Nanobody variants against a bacterial thymidine kinase

The target was a bacterial thymidine kinase, the enzyme that phosphorylates thymidine for use in DNA synthesis. The site lay along the edge of a β-sheet and its neighbouring loops and helices, and the binder was a 126-residue nanobody. The structures and binding outcomes described here were all computed, and none was measured.

Target sequence: MAKLYFRHGTVGSAKTLNLLAVAHNYERQGKKIVVIKPGFDDRYGEKDVASRAGLTREAHMVIGDGGRIEIEDFEGVHCVLVDEVQFFHPQHIDQLRDVVDQKRVPVICYGLRSDFRTRLFPGSRRLLELADSIEEVKTTCHQCNSKAIFNLKSIGGVAYLDGPSQQVGGDESFQPVCSVHFTEQLSLESYEELGGRSGTSDSQREQDMELA

Starting nanobody: EVQLVESGGGLVQPGGSLRLSCAASGRTFDLLGMAWYRQAPGKGRELVAGINTSGSTKYADSVKGRFTISRDNAKNTLYLQMNSLRPEDTAVYYCAALPMLIGDNNPPFSIRPAYWGQGTLVTVSS

Numbering runs sequentially along each chain and follows no antibody scheme. At the start, the nanobody's CDR3 loop lay alongside the target's H60 to G64, held by backbone hydrogen bonds from its own M100 and I102. In CDR1, its T28 and L32 rested on the target's H60, and its D30 formed a salt bridge with the target's K32. Each candidate was made from the best design so far, the incumbent, and compared with it.

1. G103D put an acidic side chain on a CDR3 glycine that only grazed the target's loop from G64 to G67. Predicted engagement of the target waned, and the starting design stayed. The candidate could not be placed reliably, but a side chain may have crowded the loop, or CDR3 may have needed glycine's flexibility.

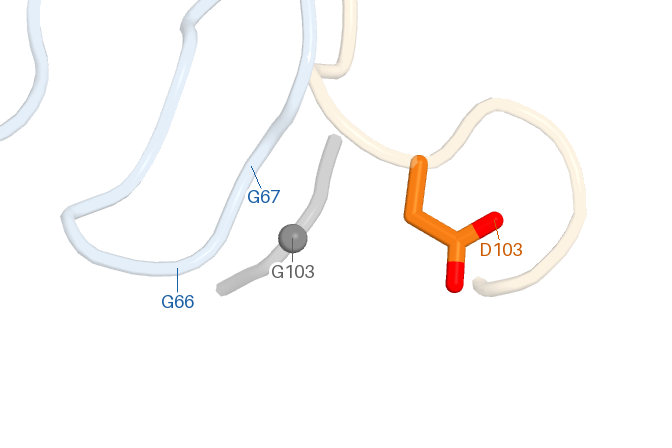
G103D laid onto the incumbent's pose near target G66 and G67, with the old residue gray, the new one orange and the target's residues blue. Here and below, any dashes link polar atoms that lie close in one sampled model; only those that persist from model to model count as bonds in the text.

2. I111N replaced a CDR3 isoleucine that leaned on the target's T56. The substitution weakened predicted affinity and was dropped. No dependable structure emerged, though asparagine is polar and was probably a poor stand-in for a nonpolar packing surface.

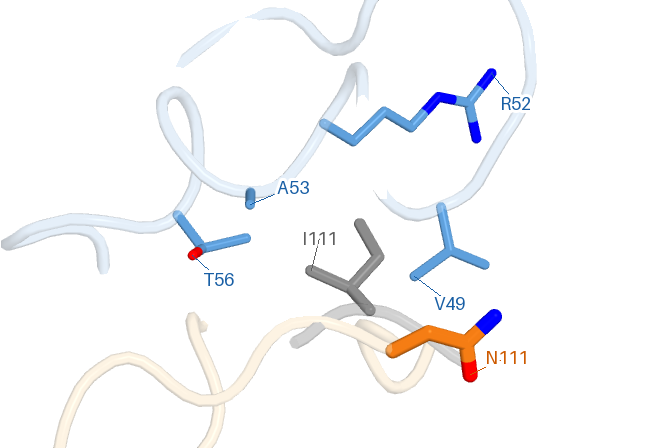
I111N laid onto the incumbent's pose, with target V49, R52, A53 and T56.

3. L31V shortened a CDR1 leucine that lightly brushed the target's K32, V34 and H60. Carrying it, the nanobody was impaired in modelled binding, so leucine stayed. Its position on the target was uncertain, but valine may have been too short to reach that patch.

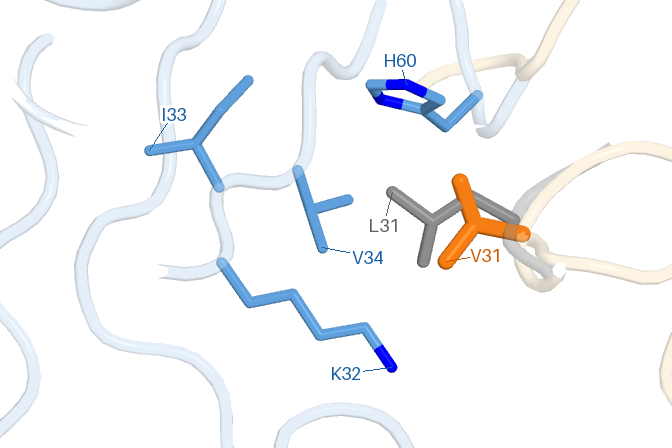
L31V laid onto the incumbent's pose, with target K32, I33, V34 and H60.

4. M100R changed the CDR3 methionine whose backbone hydrogen-bonded to that of the target's H60 and V62. Against the incumbent, predicted binding was stronger, and this candidate took over. Arginine kept the backbone pairing and added a salt bridge to the target's D73. The likely benefit was a long, positive side chain that reached a nearby acid without disturbing the main chain.

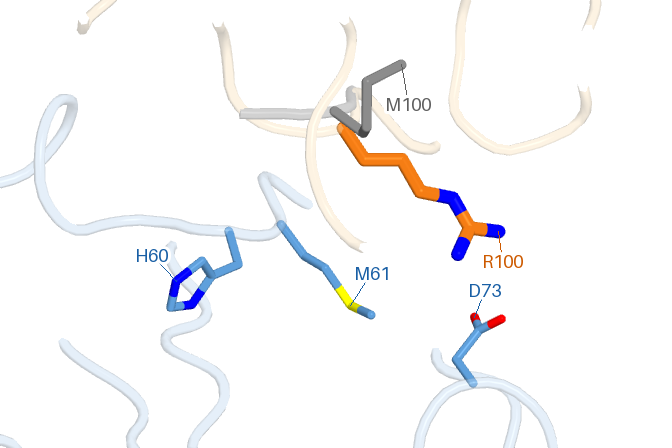
M100R with target H60, M61 and D73.

5. G103I placed a branched, nonpolar side chain on the glycine, which now skimmed the target's G66 and G67. Predicted engagement fell sharply, and the incumbent held. There was no trustworthy pose to inspect. Since both aspartate and isoleucine had fared poorly, limited room or backbone geometry seemed a better explanation than charge.

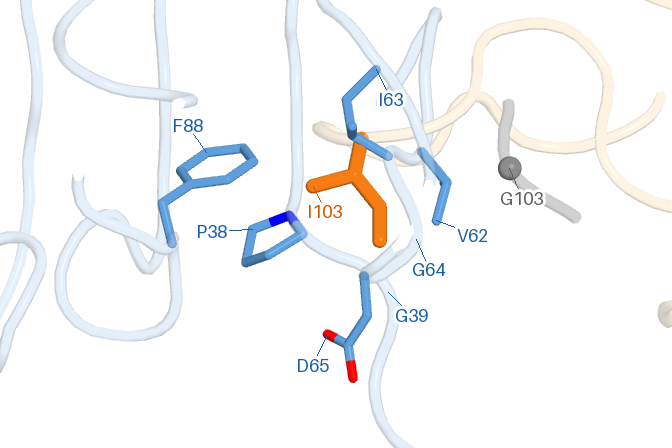
G103I laid onto the incumbent's pose, with target residues including G39, V62, G64 and D65.

6. D104Q exchanged a CDR3 aspartate, which had no lasting contact with the target, for a longer, neutral amide. It greatly improved predicted affinity and was carried forward with M100R. Glutamine settled against the target's G39, V62 and G64 and hydrogen-bonded to the backbone of its F40. Elsewhere, the nanobody's I111 met the target's F40 and its Y115 met the target's E58, while its R27 stopped packing against the target's G30. Extra reach probably helped, as may the removal of a negative charge near an acidic surface.

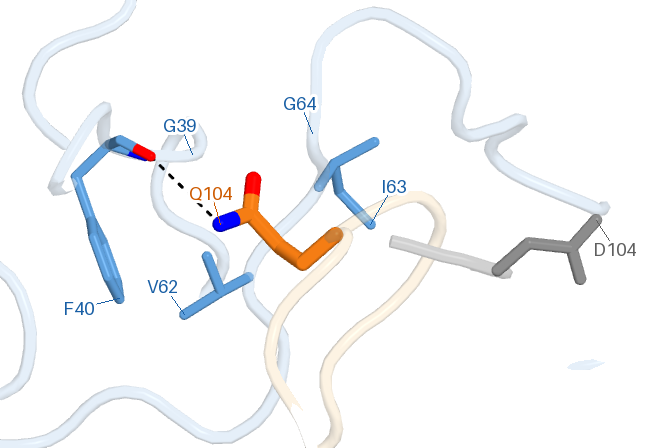
D104Q with target G39, F40, V62, I63 and G64, the earlier nanobody laid onto the candidate's pose.

7. Y115V removed the CDR3 aromatic ring that lay against the target's E58. With valine there, modelled binding was severely impaired, and tyrosine was kept. Valine made no consistent contact, and the nanobody shifted. Its K58 gained a salt bridge to the target's E46, but its R27, T28 and D30 lost their holds on the target's G30, H60 and K32. The large ring may have braced the orientation that kept CDR1 in place.

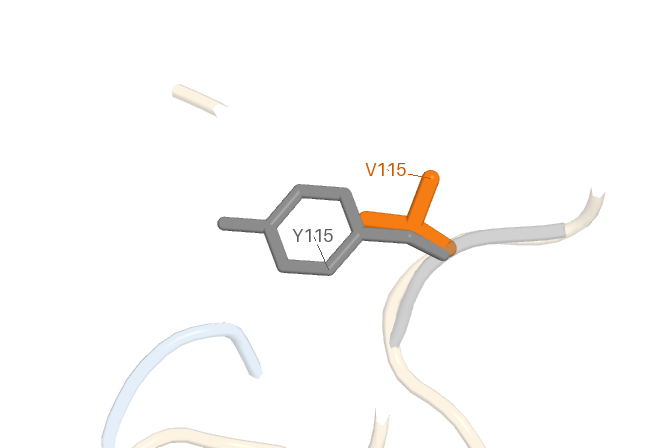
Y115V, with the incumbent laid onto the candidate's pose.

8. D30E lengthened the CDR1 aspartate that formed a salt bridge with the target's K32. Predicted binding was far weaker than the incumbent's, and the candidate was set aside. Despite having the same charge, glutamate found no stable partner on the target. The pose moved, and the nanobody's R27, T28 and L31 lost contacts too. This position apparently depended on side-chain length as well as charge.

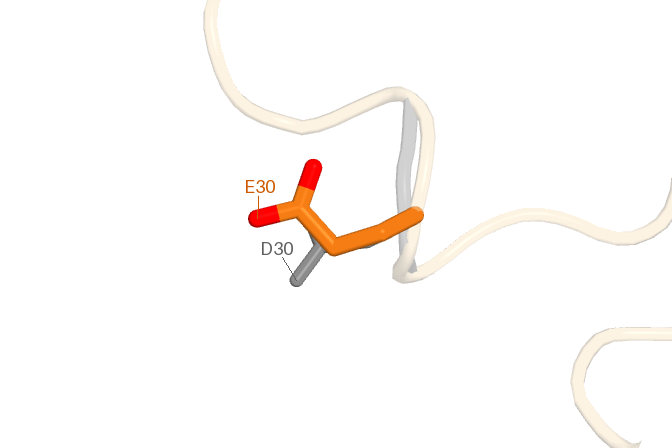
D30E, with the incumbent laid onto the candidate's pose.

9. L32F put an aromatic ring in place of the CDR1 leucine resting on the target's H60. Predicted engagement intensified, and L32F joined M100R/D104Q in the incumbent. Phenylalanine still sat on H60, while the nanobody's I102 picked up the target's G67 and its A114 reached the target's E58. Its P99 left the target's A59 and H60, and its Q104 lost the hydrogen bond to the target's F40. A flat ring may have suited the histidine better, though these mixed changes did not establish the cause.

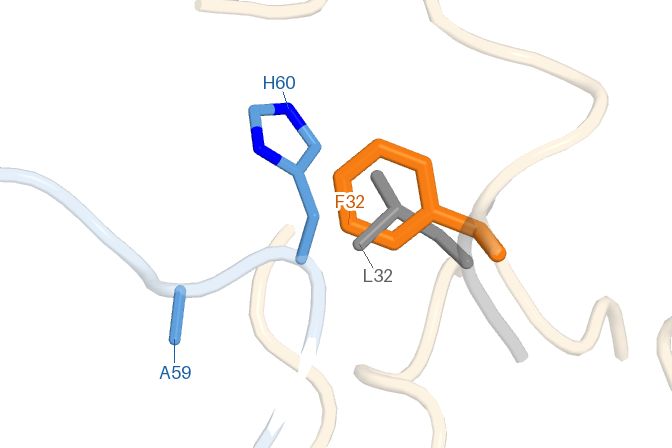
L32F with target A59 and H60.

10. R100Y swapped in tyrosine for the arginine that paired with the target's backbone and bridged to its D73. The substitution greatly weakened predicted affinity, so arginine stayed. The candidate had no well-defined placement. Tyrosine could not supply the positive charge, and its rigid ring may also have fitted badly beside the strand.

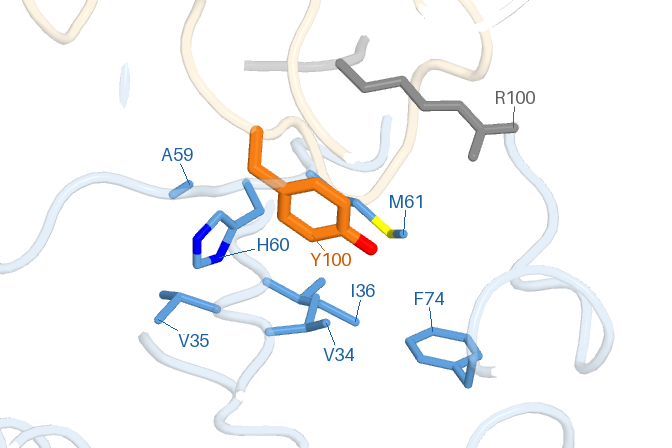
R100Y laid onto the incumbent's pose, with target residues including V34, H60, M61 and F74.

11. L31Y enlarged the leucine that by now sat against the target's K32, V34 and H60. The nanobody carrying it was heavily impaired in computed binding and was not kept. Tyrosine retained those contacts and added the target's M61, but the nanobody's E1 lost a hydrogen bond to the target's E27, and its R27 lost the target's G30 and K32. Accommodating the larger ring seemingly cost more nearby than it gained locally.

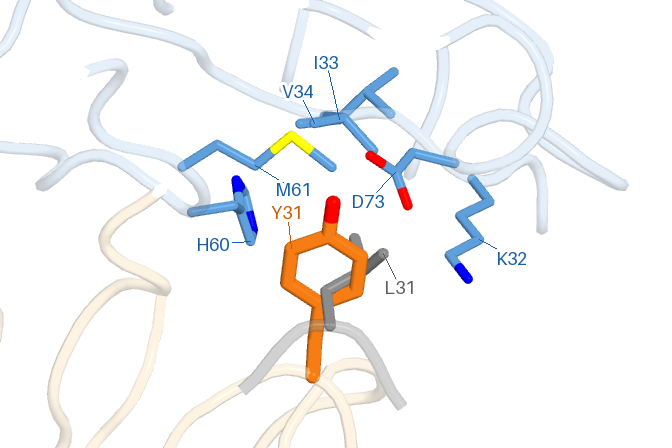
L31Y with target K32, I33, V34, H60, M61 and D73.

12. G103D was tried again, now on L32F/M100R/D104Q, where the glycine made only glancing contact with the target's G64 to G67. Compared with the incumbent, it was predicted to bind far more weakly, and glycine remained. Aspartate pressed on the target's G64, the pose shifted, and the nanobody's Q104 lost that same residue, although its I111 gained the target's V62. This suggested that a side chain here interfered with how its neighbours sat.

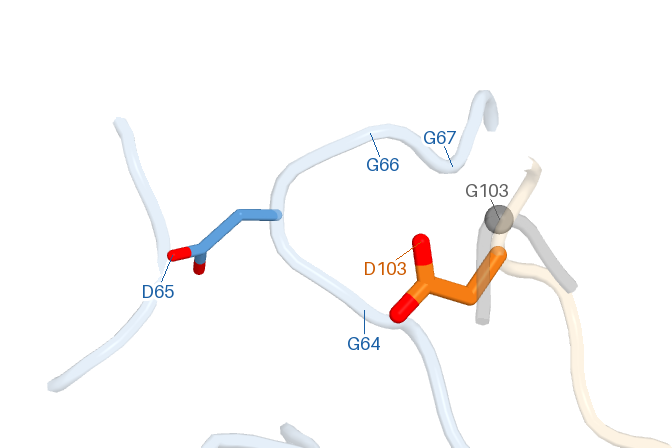
G103D with target G64, D65, G66 and G67.

13. L31D put a short acid in place of the leucine lying on the target's K32, V34 and H60. Modelled engagement dropped steeply, leaving the incumbent in place. Aspartate held no steady contact, the nanobody moved, and its E1 and R27 again lost their partners. Together with valine and tyrosine, this pointed to a patch suited to a nonpolar side chain of leucine's size, despite the nearby lysine.

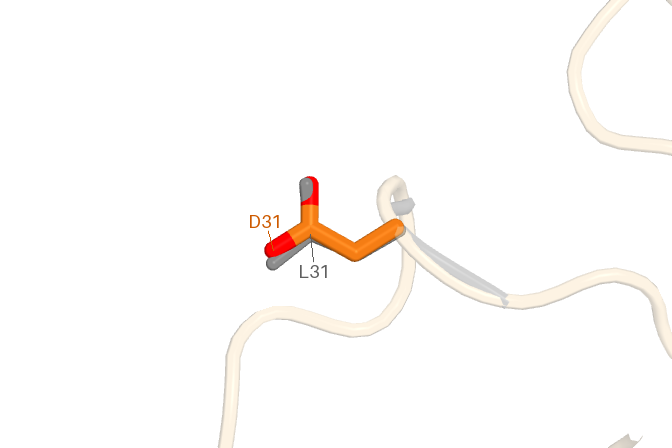
L31D, with the incumbent laid onto the candidate's pose.

14. R100M restored methionine where arginine bonded to the backbone of the target's H60 and V62 and bridged to its D73. Reverting cut predicted affinity sharply, and arginine was retained. No reliable pose was obtained. Methionine is also long and flexible, so the result supported the inference that the positive charge mattered.

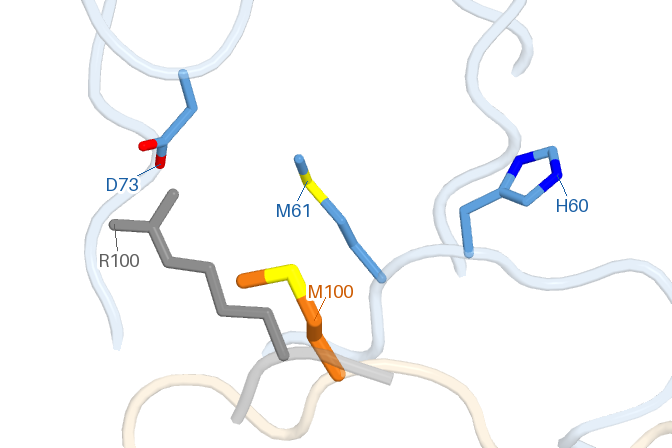
R100M with target H60, M61 and D73.

15. I102P replaced the CDR3 isoleucine that touched the target's M61, I63 and G67 and paired with the backbone of its V62 and G64. With proline, the nanobody was badly impaired in predicted binding, and the incumbent stood. Its placement was unresolved, but proline lacks a backbone NH and restricts the chain's shape, so it probably broke the strand pairing.

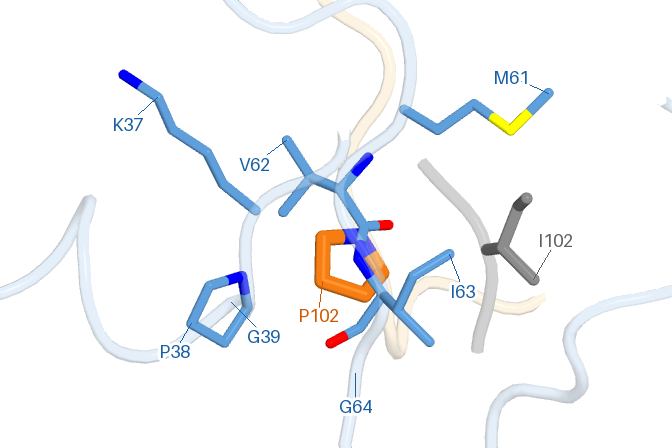
I102P laid onto the incumbent's pose, with target residues including M61, V62, I63 and G64.

The best design overall was L32F/M100R/D104Q. It was predicted to bind far better than the start, and its interface was modelled with confidence.

Final nanobody: EVQLVESGGGLVQPGGSLRLSCAASGRTFDLFGMAWYRQAPGKGRELVAGINTSGSTKYADSVKGRFTISRDNAKNTLYLQMNSLRPEDTAVYYCAALPRLIGQNNPPFSIRPAYWGQGTLVTVSS

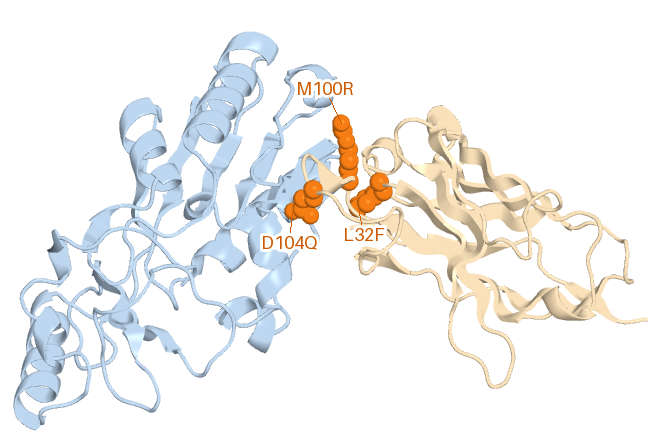
The whole final complex, with the target pale blue, the nanobody pale orange and the side chains of L32F/M100R/D104Q as orange spheres.

For this target, the predictions favored a CDR3 that paired backbone to backbone with the target's H60 to G64 through nanobody positions 100 and 102, with nonpolar P99, L101 and I102 packed alongside. They favored arginine at 100 to reach the target's D73, glycine at 103, and glutamine at 104 beside the target's G64. Isoleucine was preferred to asparagine at 111, and tyrosine to valine at 115, near the salt bridge between the nanobody's R112 and the target's E58.

In CDR1, they favored a short acid at 30 for the target's K32, leucine at 31 and an aromatic ring at 32 against the target's H60. They argued against lengthening the acid at 30, resizing or charging 31, losing the positive charge at 100, putting proline at 102 or adding a side chain at 103.